# Reading a nanobody interface, replacement by replacement

The starting design is a 113-residue nanobody sitting against a largely helical face of an MmcQ/YjbR family DNA-binding protein from Corynebacterium. All structures and outcomes here are computed, so experiments could tell a different story.

Target sequence: MSLSPSLHSLVRDVALQQANAEEMPFAGTWEAFKVKGKWFALLGMLNGKQILNVKVDPFEGERLRETYRGITPGYHMNKRHWITITEGEDVPAELVKELVVDSYRLVSGL

Starting design: QVQLQESGGGLVQPGGSLRLSCAASGTNSYLFPAGWYRQAPGKERELVASISVMSRLEYAESVEGRFTISRDNVKNTLYLQMNSLKPEDTAMYYCRDNIRKSWGQGTQVTVSS

The predicted pose of the binder on its target:
Amino acid sequence: MSLSPSLHSLVRDVALQQANAEEMPFAGTWEAFKVKGKWFALLGMLNGKQILNVKVDPFEGERLRETYRGITPGYHMNKRHWITITEGEDVPAELVKELVVDSYRLVSGL
Amino acid sequence: QVQLQESGGGLVQPGGSLRLSCAASGTNSYLFPAGWYRQAPGKERELVASISVMSRLEYAESVEGRFTISRDNVKNTLYLQMNSLKPEDTAMYYCRDNIRKSWGQGTQVTVSS
């Protein structure tokens, strides 16, 4: 029994709380979350670790990558508008939640 | 590691305005999501306004339309512009780094005739 949720479990919970969010399988073992037909969060694996891709404003994405070792340019995504968060690094759960919500709002236009 | 210092409080008449500032300093002091909270005597601390990583704004219903939160990413400073102040806005106002869960020491706002 885990004392804290995994990155994927945390993200899944937050993403599905967003209005009209839809979860679907993507590219084999990945999961995608969409609103209005557009991705706002993707869950995958890289080098044995759970990862999350979210959409960001390029300016804020740059600041995040400068501040957190666990935040890198979007894996398999547009590098200016997407970042990758890697589980087990320096990224707090609260920031992960904020990034998912903000990505949803960017994509949905809210 | 992040130190937060509020300023700008004071005594003001109903209908007046104040601008609060919260300067962040220390290692990695960039204020990604942050907020203003307030606590009146005998009441619990409550959210007044928050700003997310990508500048999404949220306001308590009691202050919406009157207060504006903003952030200066160069100065690592959070602001709260408070207009049309009312006696019920009287409280100690606190800045919070919502990731590190760090609080400032507060600045008193008193709205009285």
């Amino acid at each position: 029994m885990s004392l804290s949720p995994s990155l994927h479990s945390l993200v899944r919970d937050v993403a599905l709380q967003q209005a009209n969010a839809e979860e679907m399988p993507f590219a084999g073992t990945w999961e995608a979350f969409k609103v209005k037909g557009k991705w706002f969060a993707l869950l995958g694996m890289l080098n044995g670790k759970q990862i999350l891709n979210v959409k960001v404003d390029p300016f804020e994405g740059e600041r995040l990558r400068e501040t957190y070792r666990g935040i890198t340019p979007g894996y398999h995504m547009n590098k200016r508008h997407w970042i990758t968060i890697t589980e087990g690094e320096d990224v707090p759960a609260e920031l992960v939640k904020e990034l998912v919500v903000d990505s949803y709002r960017l994509v949905s236009g809210l | 590691q992040v130190q937060l210092q509020e300023s700008g409080g004071g005594l003001v008449q109903p209908g007046g305005s104040l601008r609060l500032s919260c300067a962040a300093s220390g290692t990695n002091s960039y204020l990604f999501p942050a907020g203003w909270y307030r606590q009146a005597p005998g009441k619990e601390r409550e959210l007044v306004a928050s700003i997310s990583v990508m500048s999404r704004l949220e306001y308590a219903e009691s202050v919406e339309g009157r207060f504006t939160i903003s952030r200066d990413n160069v100065k690592n400073t959070l602001y709260l512009q408070m207009n049309s102040l009312k006696p019920e806005d009287t409280a100690m106002y606190y800045c919070r780094d919502n990731i590190r869960k760090s609080w400032g020491q507060g600045t008193q706002v008193t709205v009285s005739s």

Numbering runs sequentially along each chain, without an antibody scheme. The binder's CDR1 loop lays Phe32 against target Arg63, Leu64, Thr67 and Tyr68. In CDR2, Val53 and Met54 touch target Leu64 and Val56 respectively, and both hydrogen-bond through the backbone to target Asp102. CDR3 sets Ile99 against target Pro92, Glu94 and Leu95. Binder Arg56 and Lys101 add salt bridges.

Each design replaces residues in the running best, initially this starting binder.

## 1. Leu31Ile and Ser52Arg

Say we put Leu31Ile and Ser52Arg into the binder. Gain, loss or no real change?

Result: A large predicted loss. Leu31 has no steady contact, while Ser52 hydrogen-bonds to target Asp102. Arginine looks a reasonable partner for that acid, but the variant finds no reliable placement, leaving the loss unexplained.

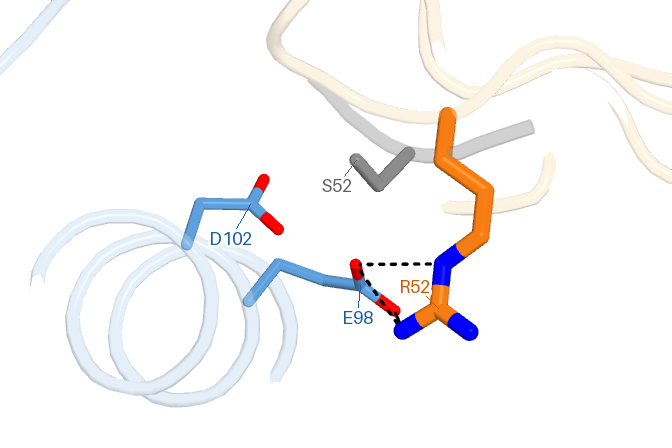
Ser52Arg near target Glu98 and Asp102, with the old side chain gray, the new one orange and target residues blue. Dashes in these pictures mark polar contacts in a single prediction; only those that persist from model to model count as bonds in the text.

## 2. Ser52Lys and Lys101Ser

Do Ser52Lys and Lys101Ser bring stronger binding than the running best?

Result: No, predicted binding weakens sharply. The pair removes the serine that bonds to target Asp102 and the lysine that pairs with target Glu94. Without a dependable structure, neither can be singled out.

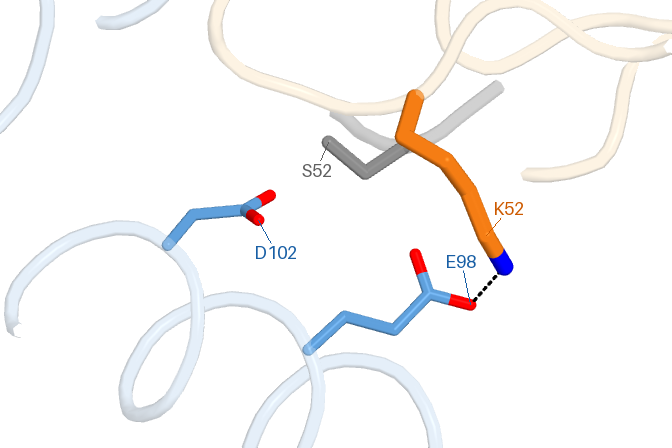
Ser52Lys beside target Glu98 and Asp102.

## 3. Tyr30Ser and Pro33Ser

What happens when the binder carries Tyr30Ser and Pro33Ser?

Result: Predicted binding improves, and both replacements carry forward. Position 30 gives up its hydrogen bond to target Glu60 and now only grazes target Arg63. Ser33, however, hydrogen-bonds to target Glu98, which proline could only lean on. Binder Leu31 and Val53 also gain backbone bonds to target Arg63 and Glu98 respectively, so the loops may be seating better.

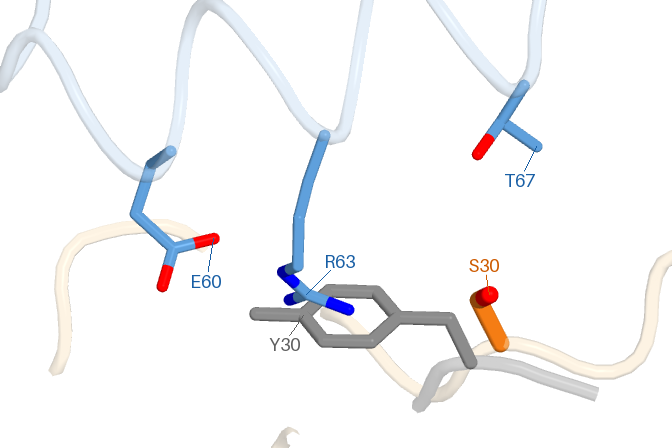
Tyr30Ser with target Glu60, Arg63 and Thr67.

## 4. Phe32Met and Met54His

Are Phe32Met and Met54His expected to increase affinity?

Result: No, a large decrease is expected, and the binding mode becomes uncertain. Phe32 covers target Leu64 and its neighbours, while Met54 lies along target Val56, Asp57, Glu60 and Asp102. Swapping a flat ring for a flexible chain, and the reverse, may spoil both fits.

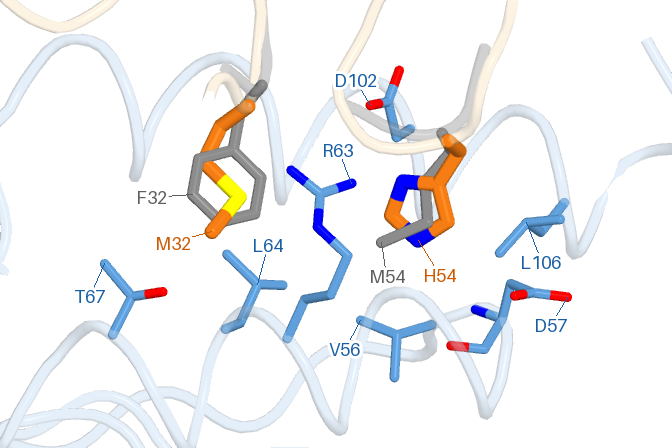
Met54His and Phe32Met among target Val56, Arg63, Leu64 and Asp102.

## 5. Ser33Pro and Ala34Gly

Are Ser33Pro and Ala34Gly bad news for binding?

Result: Yes, predicted binding suffers badly. Proline cannot donate serine's hydrogen bond to target Glu98, and binder Phe32 loses target Arg63 and Leu64. Position 34 has no steady contact either way, but glycine's flexibility may help unsettle CDR1.

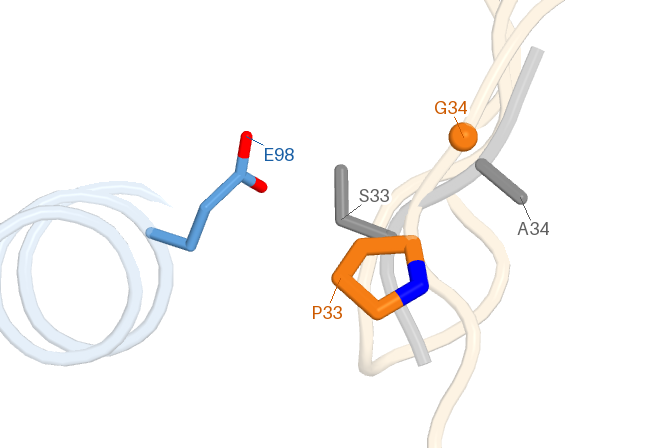
Ser33Pro and Ala34Gly near target Glu98.

## 6. Ser33Ala, Ser52Glu, Arg56Gly and Ile99Phe

Do Ser33Ala, Ser52Glu, Arg56Gly and Ile99Phe strengthen binding?

Result: No, predicted binding is far weaker, with no trustworthy placement. The replacements remove side chains bonded to target Glu98 and Asp102, add negative charge beside those acids, and enlarge the residue resting on target Leu95. Any could contribute.

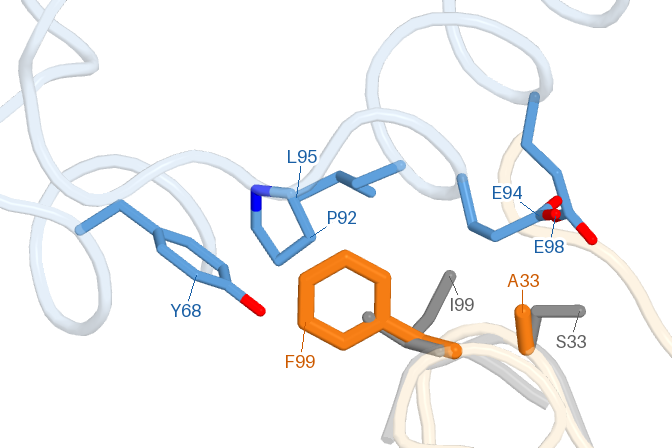
Ile99Phe and Ser33Ala, laid onto the earlier design's pose, near target Pro92, Leu95 and Glu98.

## 7. Phe32Gln and Asn98Ser

What becomes of binding with Phe32Gln and Asn98Ser?

Result: It deteriorates greatly in the prediction. Gln32 hydrogen-bonds to target Tyr68 but abandons target Arg63, Leu64 and Thr67, and backbone bonds from binder Leu31 and Val53 disappear. Binder position 98 is marginal before and after, so losing the broad nonpolar ring seems the likelier cause.

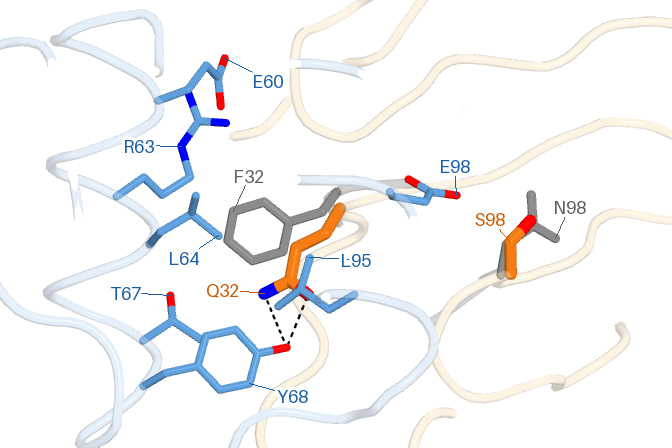
Phe32Gln and Asn98Ser with target Arg63, Leu64, Tyr68 and Glu98.

## 8. Ser29Arg and Ser52Arg

Should we expect higher affinity from Ser29Arg and Ser52Arg?

Result: Yes, an increase is expected, and both join the running best. Position 52 trades its hydrogen bond to target Asp102 for a salt bridge with target Glu98. Position 29 still has no steady contact, though extra positive charge may suit this acidic face. Ser52Arg also appears in the first design, so its effect seems to depend on its company.

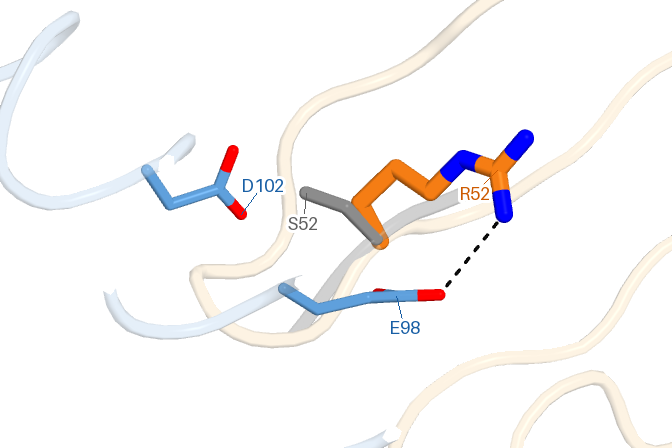
Ser52Arg alongside target Glu98 and Asp102.

## 9. Ser55Asn and Ile99His

Do Ser55Asn and Ile99His spell trouble for binding?

Result: Yes, the predicted drop is large, and no convincing complex emerges. Ser55 hydrogen-bonds to target Glu60, as asparagine also could. Histidine, though, seems a poor substitute for isoleucine against the nonpolar target Pro92 and Leu95.

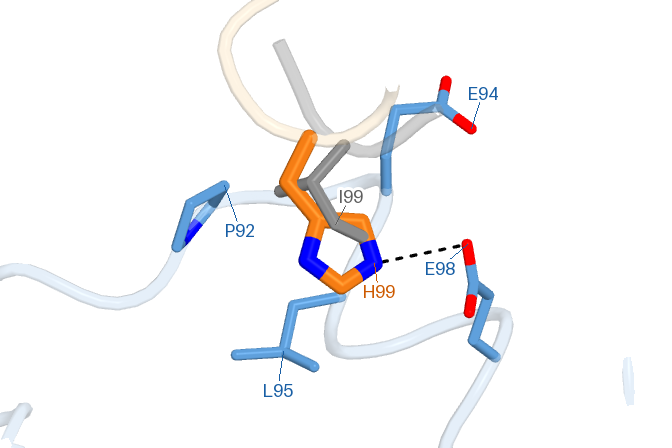
Ile99His facing target Pro92, Glu94, Leu95 and Glu98.

## 10. Phe32His and Ile99Phe

Suppose we introduce Phe32His and Ile99Phe. Gain, loss or neither?

Result: A steep predicted loss, without a settled binding mode. Histidine offers target Leu64 a smaller, more polar ring, while phenylalanine may be too bulky beside target Pro92 and Leu95.

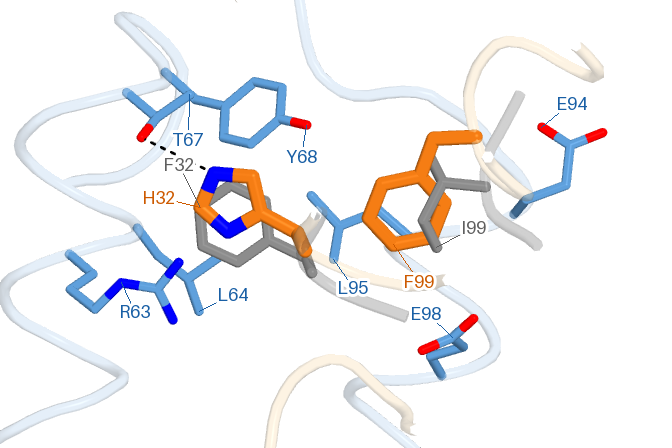
Phe32His and Ile99Phe near target Leu64, Tyr68 and Leu95.

## 11. Phe32Tyr, Met54Trp, Asn98Arg and Ile99Val

How does binding respond to Phe32Tyr, Met54Trp, Asn98Arg and Ile99Val?

Result: Predicted binding falls steeply, and the binder cannot be placed reliably. Asn98 only brushes the target, but the other positions pack against it. Tryptophan may crowd the site by target Val56, while tyrosine adds a hydroxyl and valine removes a carbon. Their effects cannot be separated.

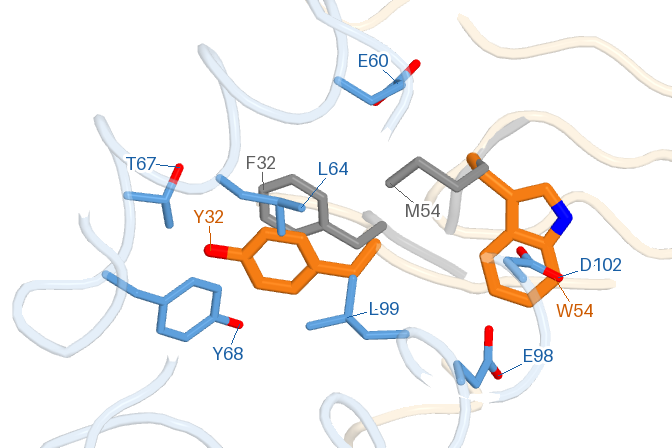
Met54Trp and Phe32Tyr, laid onto the earlier design's pose, near target Glu60, Leu64 and Asp102.

## 12. Leu31Val and Ser55Asn

Are Leu31Val and Ser55Asn expected to raise affinity?

Result: No, little change is expected, so the running best stays. Val31 turns a glancing contact with target Arg63 into a backbone hydrogen bond, and Asn55 preserves serine's bond to target Glu60. That tolerance points to Ile99His as the likelier problem in design 9.

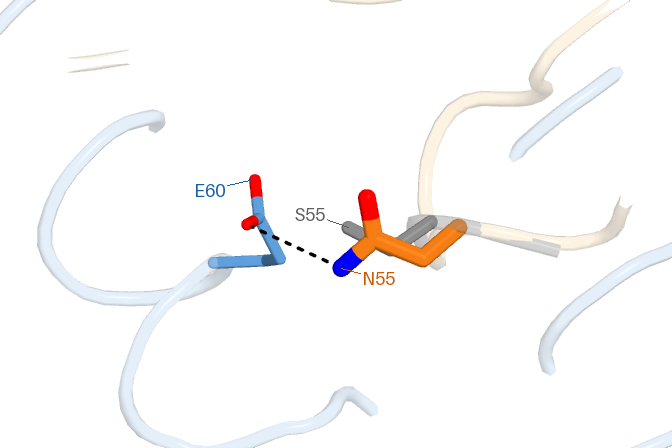
Ser55Asn next to target Glu60.

## 13. Leu31Ile, Ala34Met, Ser55Gly and Arg100Leu

Are Leu31Ile, Ala34Met, Ser55Gly and Arg100Leu bad news for binding?

Result: No, predicted binding rises, and all four carry forward. Ile31 and the binder's framework Asn73 gain hydrogen bonds to target Arg63, while Gly55 gives up the bond to target Glu60. Positions 34 and 100 make no steady contact. Val31 makes the same backbone bond without a gain, so the contacts do not fully explain this.

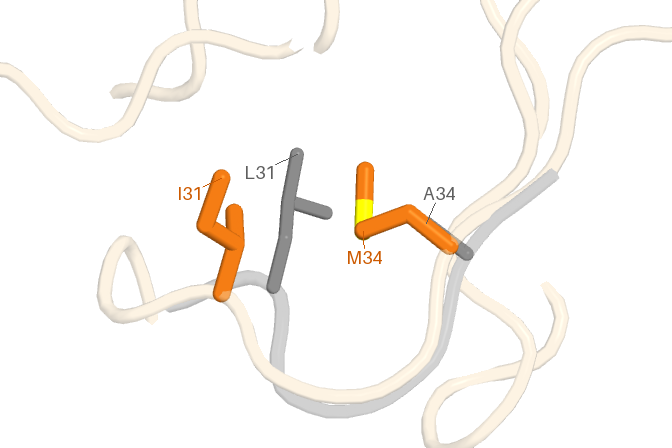
Leu31Ile and Ala34Met, with no target residue close enough to draw.

## 14. Arg52Asn and Met54His

Say we try Arg52Asn and Met54His. Gain, loss or no real change?

Result: A large predicted loss, with the pose left in doubt. Asparagine cannot form arginine's salt bridge to target Glu98. As in design 4, histidine may fit poorly where methionine stretches between target Val56 and Asp102.

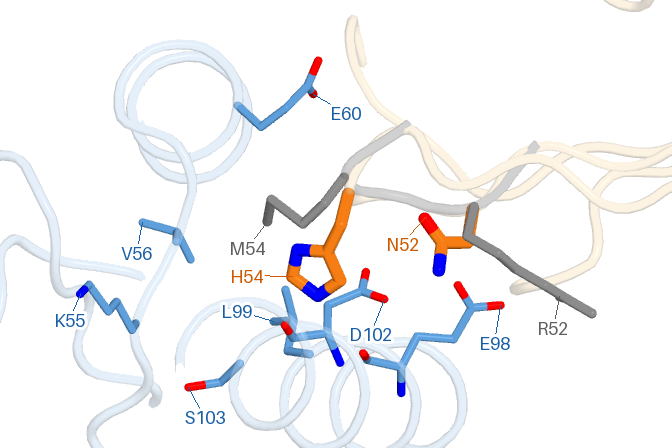
Met54His and Arg52Asn, laid onto the earlier design's pose, near target Val56, Glu98 and Asp102.

## 15. Phe32Tyr and Val53Tyr

Do Phe32Tyr and Val53Tyr give stronger binding than the running best?

Result: No, predicted binding is much weaker, and no credible arrangement appears. Both original side chains touch target Leu64, where a pair of tyrosines may bring too much bulk and polarity.

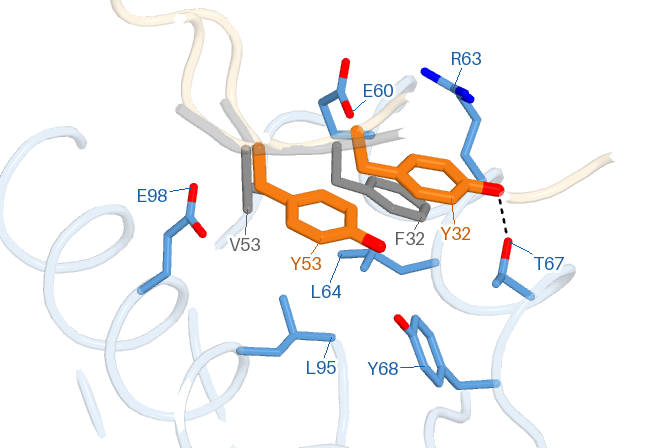
Val53Tyr and Phe32Tyr around target Leu64, Tyr68 and Glu98.

## 16. Ser30Tyr, Ile31Leu, Arg52Ser and Gly55Ser

Is affinity expected to rise with Ser30Tyr, Ile31Leu, Arg52Ser and Gly55Ser?

Result: No, a decrease is expected. All four restore starting residues. Tyr30 gains a hydrogen bond to target Glu66, and Ser52 regains target Asp102. These apparently fail to offset the lost salt bridge to target Glu98 and the lost bonds from binder positions 31 and 73 to target Arg63.

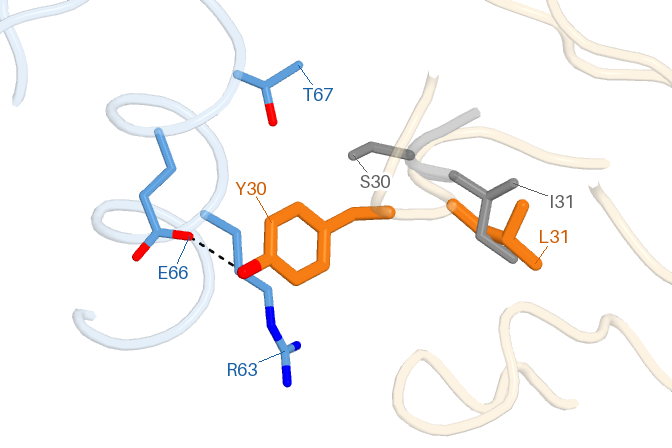
Ser30Tyr and Ile31Leu by target Arg63, Glu66 and Thr67.

## 17. Arg52His and Val53Gly

Do Arg52His and Val53Gly hurt binding?

Result: Yes, severely in the prediction, which yields no dependable complex. Mostly neutral histidine is a weak partner for target Glu98, and glycine has no side chain to cover target Leu64.

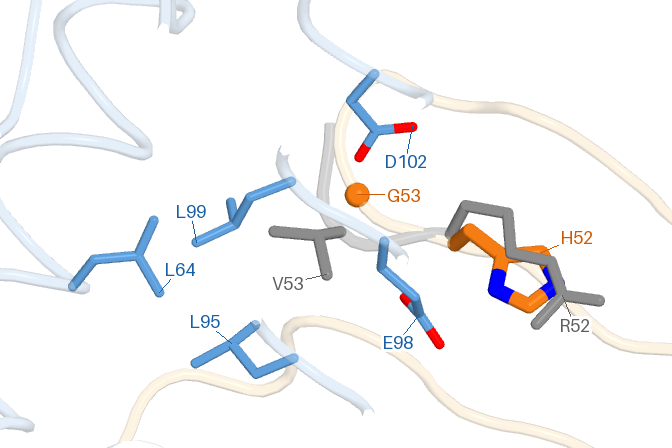
Val53Gly and Arg52His near target Leu64, Glu98 and Asp102.

## What this target wants

Design 13 is the best overall, with a confidently modelled interface and far better predicted binding than the start. It carries Ser29Arg, Tyr30Ser, Leu31Ile, Pro33Ser, Ala34Met, Ser52Arg, Ser55Gly and Arg100Leu.

Final design: QVQLQESGGGLVQPGGSLRLSCAASGTNRSIFSMGWYRQAPGKERELVASIRVMGRLEYAESVEGRFTISRDNVKNTLYLQMNSLKPEDTAMYYCRDNILKSWGQGTQVTVSS

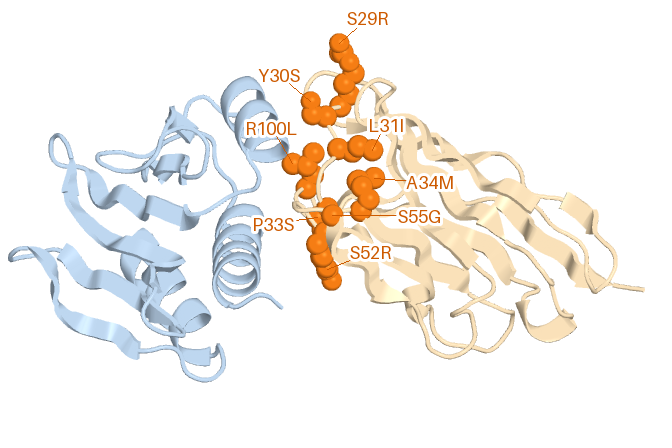
The final complex, target pale blue and binder pale orange, with side chains that differ from the start as orange spheres.

The predictions favor keeping the binder's nonpolar anchors: Phe32 and Val53 on target Leu64, Met54 along target Val56, and Ile99 on target Pro92 and Leu95. Every design that alters one fares far worse, although always alongside other replacements.

Around those anchors, they favor donors and positive charges facing the target's acids. Binder Ser33 and Arg52 meet target Glu98, while binder Arg56, Arg71 and Lys101 pair with target Asp102, Glu60 and Glu94 respectively. The binder's Ile31 backbone and Asn73 hold target Arg63, and position 55 appears more forgiving.

The predictions argue against making the anchors bulkier, smaller or more polar, and against stripping away the partners of target Glu98. An extra hydrogen bond is no guarantee of improvement, particularly when it costs nonpolar packing.